Student: The target is bacterial ribosome-binding factor A, which helps the small ribosomal subunit mature.

Its sequence is: MPERNAERTNRVAELIREFAAKFLARVDNHTSLITVTSASASPDLKRATIFITVMPEEKEEAVLKFVRRQRSELRGVLKKSMGIKTTPFVDFAIDKGEKNRQKIDELLRNG

The starting nanobody, numbered sequentially, is: DVQLQASGGGSVQAGGSLRLSCVASQNVSTFFNVGWYRQVPGSQRERVALIQPLGTEYAGSVEGRFTISRDNAKNSIYLQMNNLKPEDSAVYYCRAYEFTTYWGQGTQVTVSS

The two are predicted to dock like this:
């Protein structure tokens, strides 16, 4: 049933977003603000991408390298937490849409 | 600092029922998963029942007889145990996981023939 698979995939993606946000908050980055904005999972649940924004922008490369080093540990947390038969391999990417919205909001600051 | 307090154990004849309770010091909905384990002397602690975000799991030996549940309003996790057998005799521990595993102190269940 394609609709039921899409619902399951979306539910898994939202759980991954929640767990990734909690996971990254635990490692505490004093030099930049890391926000987990969304996650997506493949229909077969073998792969997932966690989208983030980084402030300030010049720290993006360093933060992306840092969080990618954490992929195996995060996958372990997902495996222990979710109880799914297949635990996705995770990767991180910059949320380009949210990055652009945050930049516009900063330039238009109400303050 | 998460604390779990288990209760509800006791002695019962085979075929009887018991309801175990585990009260947490903070909101049980914040844990990634919660469950019940049991241990007999000389053996490793074994999983009995587990509530996870994507479903509830039971050990095969208890499926159909035990029911795990959660009451967020009371910060409690329960194990309803029906049709108890002597092999169910053990110390039962509640468990919660959020990056770190937290254990209750255990409650003894003894089922006599």
């Amino acid at each position: 049933m394609p609709e039921r698979n899409a619902e399951r995939t979306n539910r898994v993606a939202e759980l991954i977003r929640e767990f990734a946000a909690k996971f990254l908050a635990r490692v505490d980055n004093h030099t930049s603000l890391i926000t987990v904005t969304s996650a997506s999972a493949s229909p077969d649940l073998k792969r997932a991408t966690i989208f983030i924004t980084v402030m300030p922008e010049e720290k993006e490369e360093a933060v992306l390298k840092f969080v990618r080093r954490q992929r195996s540990e995060l996958r372990g947390v997902l495996k222990k937490s979710m109880g799914i038969k297949t635990t996705p391999f995770v990767d991180f990417a910059i949320d380009k849409g949210e990055k652009n919205r945050q930049k516009i909001d900063e330039l238009l600051r109400n303050g | 600092d998460v604390q779990l307090q288990a209760s509800g154990g006791g002695s019962v004849q085979a075929g009887g029922s018991l309801r175990l309770s585990c009260v947490a010091s903070q909101n049980v909905s914040t844990f990634f998963n919660v469950g019940w384990y049991r241990q007999v002397p000389g053996s490793q602690r074994e999983r009995v029942a587990l509530i996870q975000p994507l479903g509830t799991e039971y050990a095969g030996s208890v499926e159909g007889r035990f029911t795990i549940s959660r009451d967020n309003a009371k910060n409690s996790i329960y194990l309803q145990m029906n049709n108890l057998k002597p092999e169910d005799s053990a110390v039962y521990y509640c468990r919660a996981y959020e990056f770190t595993t937290y254990w209750g102190q255990g409650t003894q269940v003894t089922v006599s023939s």

Where is the site?

Tutor: It spans target helices and an adjoining loop. Binder Phe32 in CDR1 lies against target Phe19, Lys22, Val77 and Ser81, while CDR2 reaches target Leu15 and Met82. Every structure and binding effect here is computed, not measured. Each candidate makes substitutions in the parent, the best binder so far.

Student: What does Phe99Glu do?

Tutor: It causes a large predicted loss. The CDR3 ring rests on target Lys22, Phe23, Arg26 and Val77, whereas the candidate has no reliable placement. A charged carboxylate probably suits this patch of nonpolar groups and long side-chain stems poorly, despite the positive charges nearby.

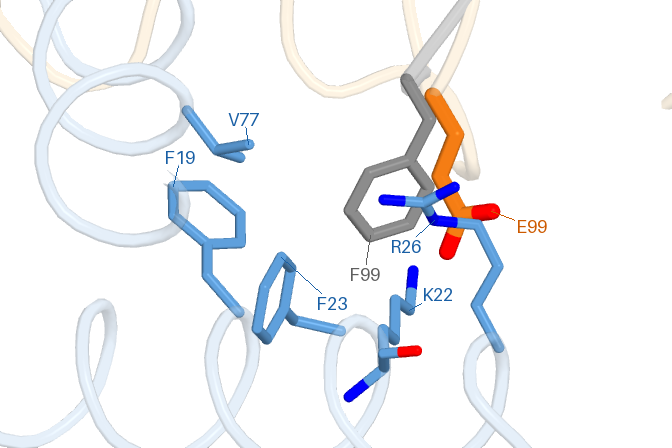
Phe99Glu is overlaid on the parent's pose near target Phe23 and Arg26, with the old side chain gray, the new orange and target residues blue. In every panel, a dashed line is a polar contact in that particular model; the description keeps to bonds found in a majority of the models.

Student: And Thr30Ser?

Tutor: The modelled interaction is essentially unchanged, so the parent stays. Either CDR1 residue only grazes target Lys22, suggesting that threonine's methyl adds little.

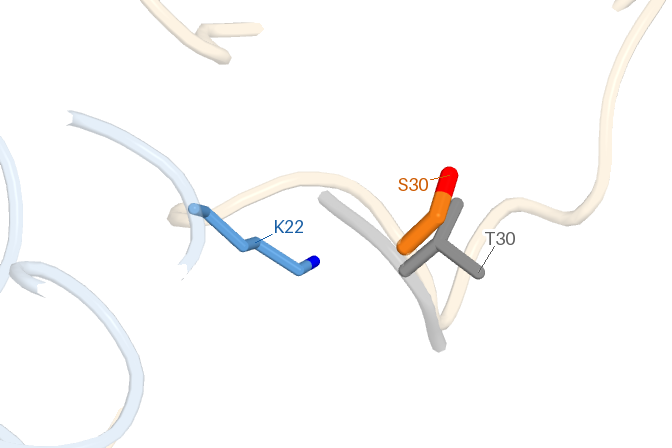
Thr30Ser appears beside target Lys22.

Student: What about Phe32Thr + Pro53Leu + Leu54Phe?

Tutor: It underperforms badly in silico, with no dependable pose. In the parent's CDR2, Pro53 hydrogen-bonds through its backbone to target Arg11, and Leu54 nestles against target Leu15, Met82 and Ile84. Both change along with the CDR1 ring, so the cause cannot be singled out.

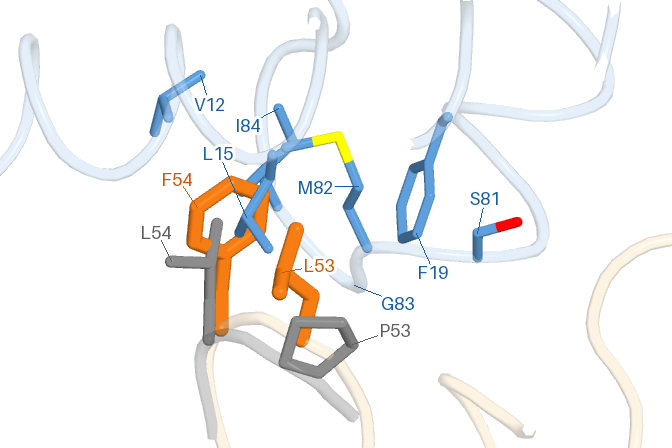
Pro53Leu + Leu54Phe is overlaid near target Leu15 and Met82.

Student: Phe32Leu + Phe99Leu?

Tutor: This is far less likely to bind, by the model, and no convincing complex emerges. Leucines remain hydrophobic, but two together may cover target Phe19, Phe23 and Val77 less fully than the rings do.

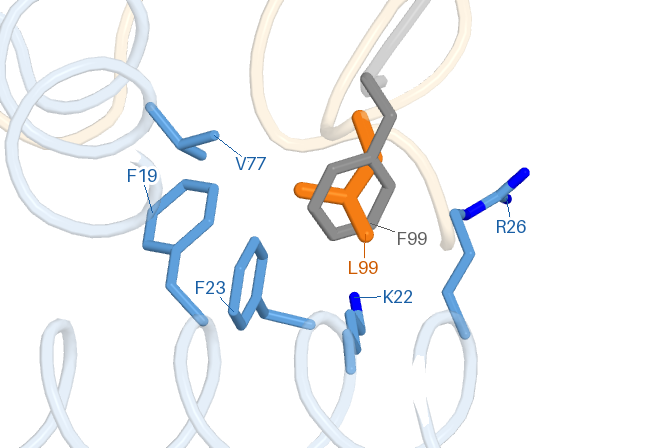
Phe99Leu appears with target Phe19, Phe23 and Val77.

Student: How does Asn33Tyr + Leu54Asn + Tyr97Arg fare?

Tutor: It is predicted to bind much worse, and its placement is uncertain. In the parent, Asn33 hydrogen-bonds to target Lys80's backbone, and binder Tyr97 leans on that lysine. Arginine might repel it, while asparagine puts a polar group into leucine's greasy niche.

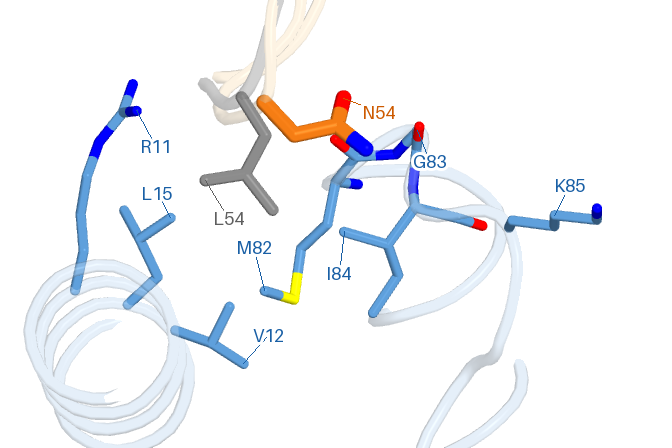
Leu54Asn is overlaid near target Leu15, Met82 and Ile84.

Student: And Leu54Trp alone?

Tutor: The modelled interaction gets much weaker, leaving no trustworthy pose. Tryptophan is probably too bulky for leucine's place among target Arg11, Leu15, Met82 and Ile84.

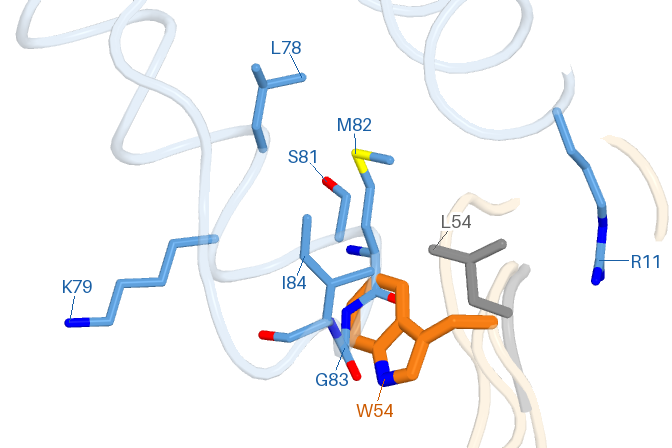
Leu54Trp is overlaid near target Arg11, Met82 and Ile84.

Student: What does Gly55Lys do?

Tutor: It brings a predicted gain and becomes the parent. Glycine has no lasting contact, but lysine reaches from CDR2 to target Gly83. Binder Thr30 and Gln52 gain hydrogen bonds to target Lys22 and the Lys80 backbone respectively, while binder Asn33 shifts from target Lys80 to Ser81. The benefit may come from snugger seating, since the new lysine forms no salt bridge.

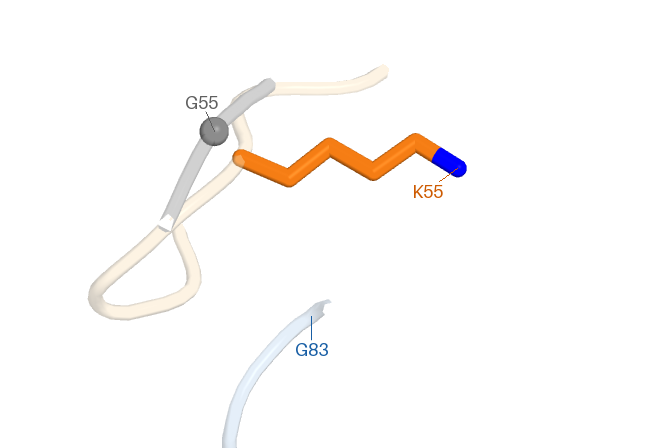
Gly55Lys appears beside target Gly83.

Student: Asn33Met?

Tutor: The predicted loss is large. This CDR1 asparagine hydrogen-bonds to target Ser81's backbone. Methionine cannot donate that bond and merely brushes target Lys80 and Ser81.

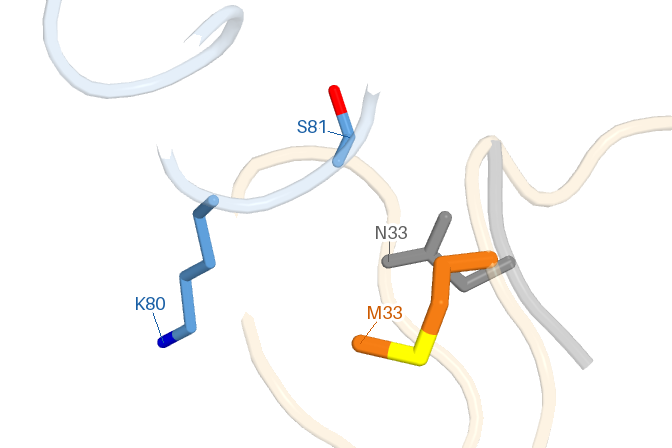
Asn33Met appears with target Lys80 and Ser81.

Student: What about Thr56Ile + Phe99Leu?

Tutor: It outperforms the parent in silico and replaces it. Leucine keeps target Lys22, Phe23 and Arg26 but loses Val77, and binder position 56 has no steady contact either way. Binder Phe32 also loses some packing. Binder Arg95 no longer sits near target Lys80, which may ease repulsion, but neither substitution can take sole credit.

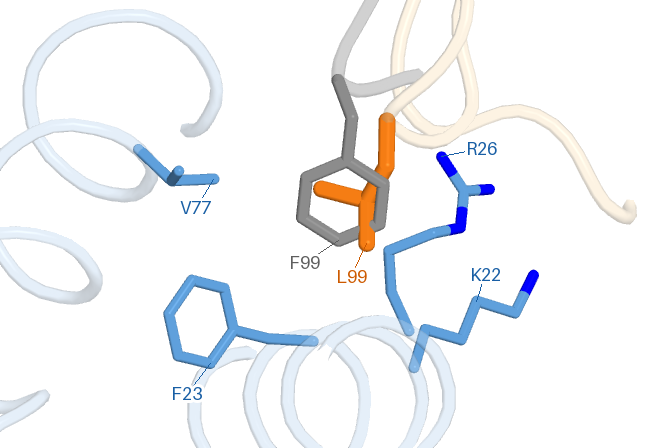
Phe99Leu appears with target Lys22, Phe23, Arg26 and Val77.

Student: And Glu98Tyr + Leu99Phe?

Tutor: The modelled interaction gets weaker. Phenylalanine regains target Val77, but CDR3 gives up glutamate's salt bridge to target Lys22, which tyrosine hardly reaches. That may explain it, along with binder Gln52's lost hydrogen bond.

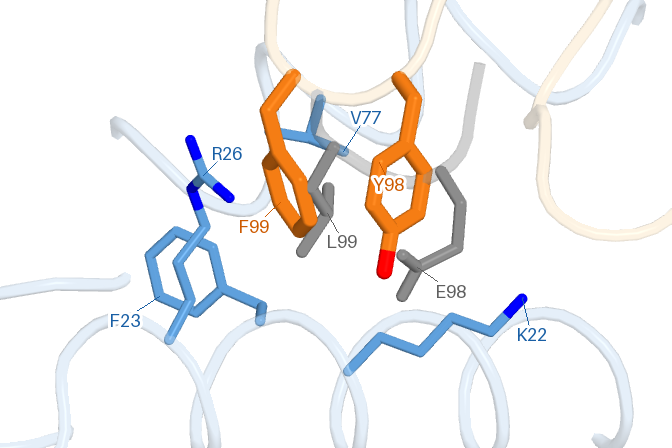
Glu98Tyr + Leu99Phe appears with target Lys22 and Val77.

Student: Lys55Thr + Glu98Tyr + Leu99Phe?

Tutor: This also underperforms in silico. The same salt bridge and hydrogen bond go, threonine drops the contact with target Gly83, and binder Leu54 loses its backbone hydrogen bond to target Met82.

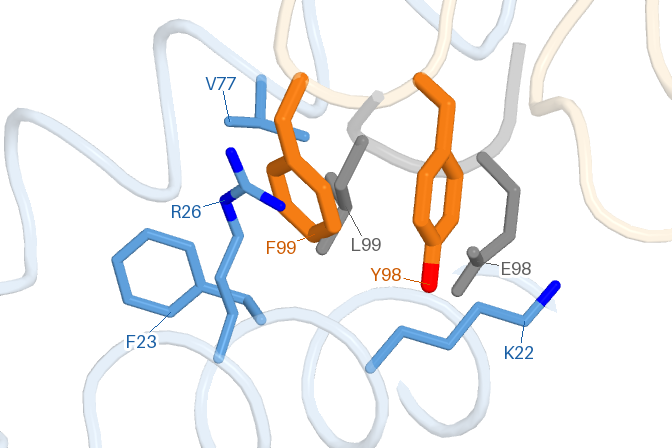
Glu98Tyr + Leu99Phe appears with target Lys22, Phe23 and Arg26.

Student: Glu98Tyr + Leu99Phe + Thr101Ser?

Tutor: It is predicted to bind better and becomes the parent. In place of the salt bridge, tyrosine now hydrogen-bonds to target Glu18 and lies against target Phe19 and Lys22. Phenylalanine adds target Phe19 and Val77. Binder Phe31 gains packing as binder Phe32 loses some, and binder Tyr97 hydrogen-bonds to target Lys80.

Only Thr101Ser separates this from the losing pair, yet neither residue there steadily touches the target. Perhaps serine lets CDR3 settle differently.

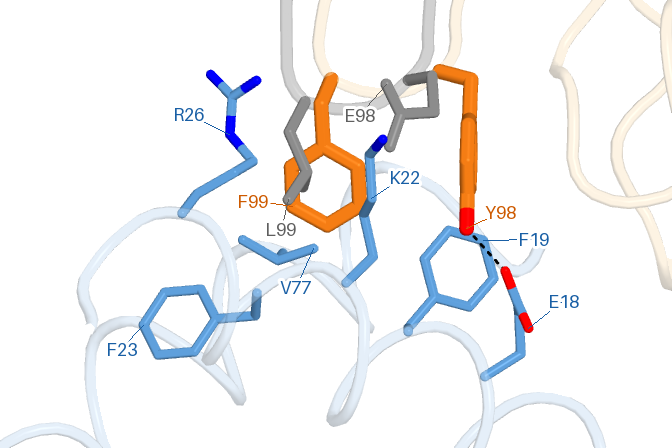
Glu98Tyr + Leu99Phe appears with target Glu18, Phe19 and Lys22.

Student: How does Gln52Leu fare?

Tutor: By the model, it is less likely to bind. Leucine preserves this CDR2 contact with target Gly83 but cannot make glutamine's hydrogen bond to the target Lys80 backbone, which probably matters. Packing also shifts from binder Phe31 back to Phe32.

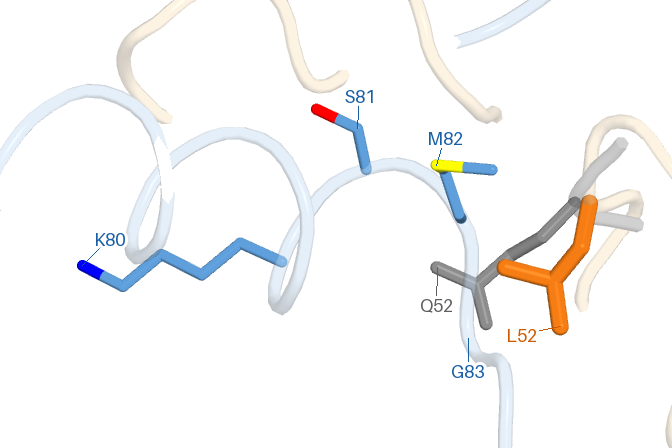
Gln52Leu appears with target Lys80 and Gly83.

Student: Leu54Ile + Tyr98Lys + Phe99Met?

Tutor: A large predicted loss follows, without a credible pose. Both rings lying on target Phe19 disappear, lysine may repel target Lys22, and isoleucine's branching may fit poorly by target Met82. Their shares cannot be separated.

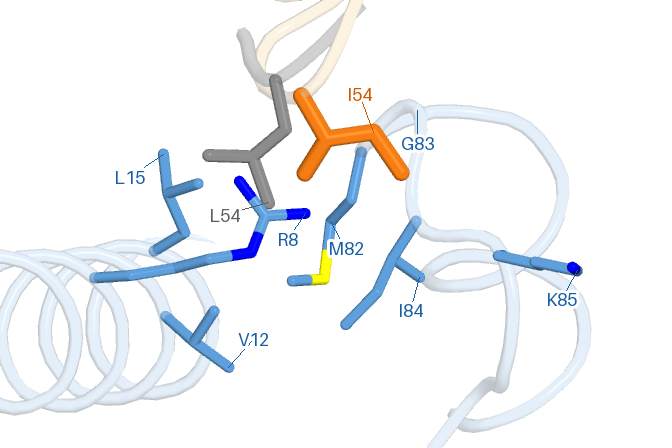
Leu54Ile is overlaid near target Leu15, Met82 and Ile84.

Student: What about Asn33Asp + Tyr98Met + Phe99Gly?

Tutor: It underperforms severely in silico and cannot be placed reliably. Aspartate and methionine cannot donate the parent's hydrogen bonds to target Ser81 and Glu18, and glycine offers no side chain to target Phe23. Any of these could contribute.

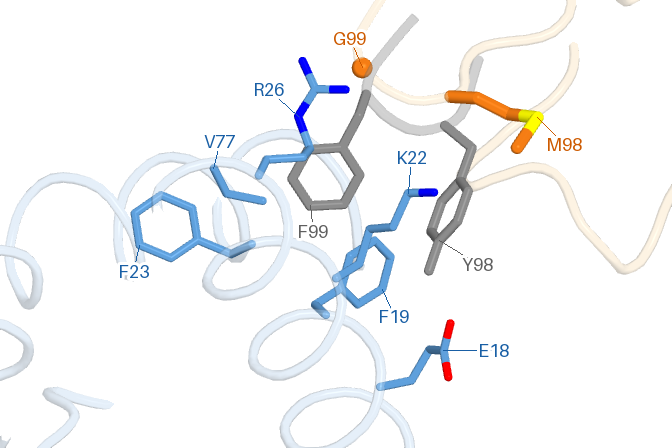
Tyr98Met + Phe99Gly is overlaid near target Glu18, Phe19 and Phe23.

Student: And Pro53Val + Leu54Gln + Tyr97Phe?

Tutor: Predicted binding is much worse, with the pose unresolved. Losing proline's rigidity and leucine's hydrophobicity may disturb packing against target Leu15 and Met82, and phenylalanine lacks a hydroxyl to offer target Lys80.

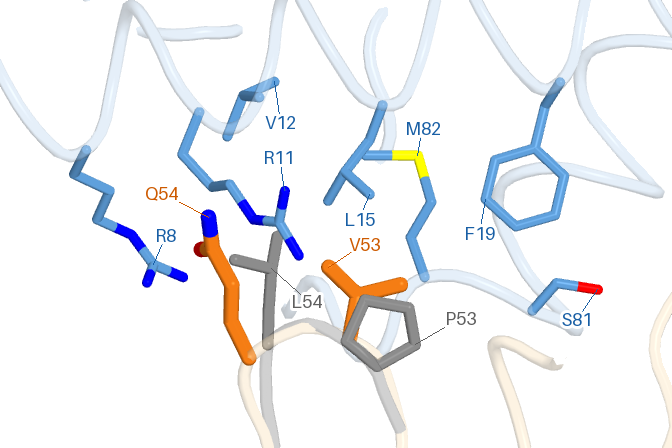
Pro53Val + Leu54Gln is overlaid near target Leu15 and Met82.

Student: Leu54Phe + Tyr98Trp?

Tutor: The modelled interaction gets far weaker. Phenylalanine newly reaches target Arg11 and Val12, and tryptophan reaches target Phe23, but the hydrogen bonds from binder positions 97 and 98 vanish, as does binder Phe31's packing. The larger rings seem to disrupt more than they add.

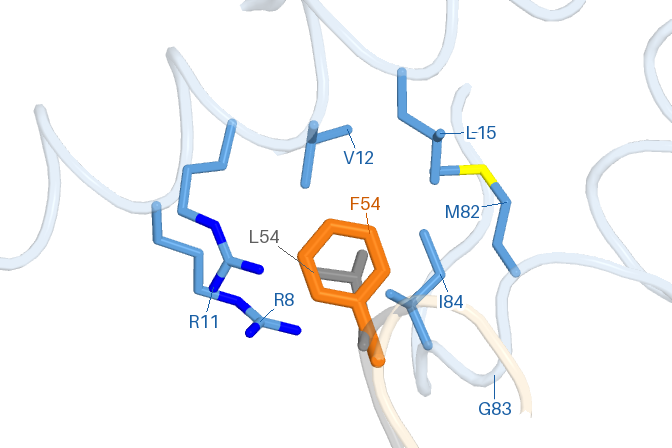
Leu54Phe appears with target Arg11, Val12 and Leu15.

Student: Which design is best overall?

Tutor: The one carrying Gly55Lys + Thr56Ile + Glu98Tyr + Thr101Ser, with Phe99 restored. It is predicted to bind far better than the start, with a confidently modelled interface.

Its sequence is: DVQLQASGGGSVQAGGSLRLSCVASQNVSTFFNVGWYRQVPGSQRERVALIQPLKIEYAGSVEGRFTISRDNAKNSIYLQMNNLKPEDSAVYYCRAYYFTSYWGQGTQVTVSS

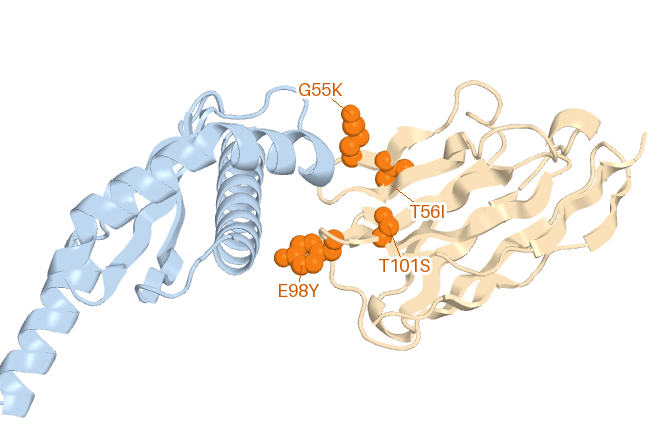
The final complex shows the target in pale blue and the binder in pale orange, with side chains that differ from the start as orange spheres.

Student: What does this target want from a binder?

Tutor: The predictions favor well-fitted hydrophobic packing edged by hydrogen bonds. In CDR2, Pro53 and Leu54 cover target Leu15 and Met82, with binder Lys55 against target Gly83. The amides of binder Asn33 and Gln52 bond to the target backbone, and binder Phe31 rests on target Leu15 and Glu18.

In CDR3, they favor Tyr97 and Tyr98 bonding to target Lys80 and Glu18, though the latter bond appears only alongside binder Ser101. Binder position 99 needs a sizeable hydrophobe against target Phe23: phenylalanine or, in some company, leucine.

They argue against glutamate at binder position 99, nonpolar replacements for the two amides, and extra bulk at binder position 54. Every candidate replacing that leucine is predicted to bind far worse, although only tryptophan is tried alone.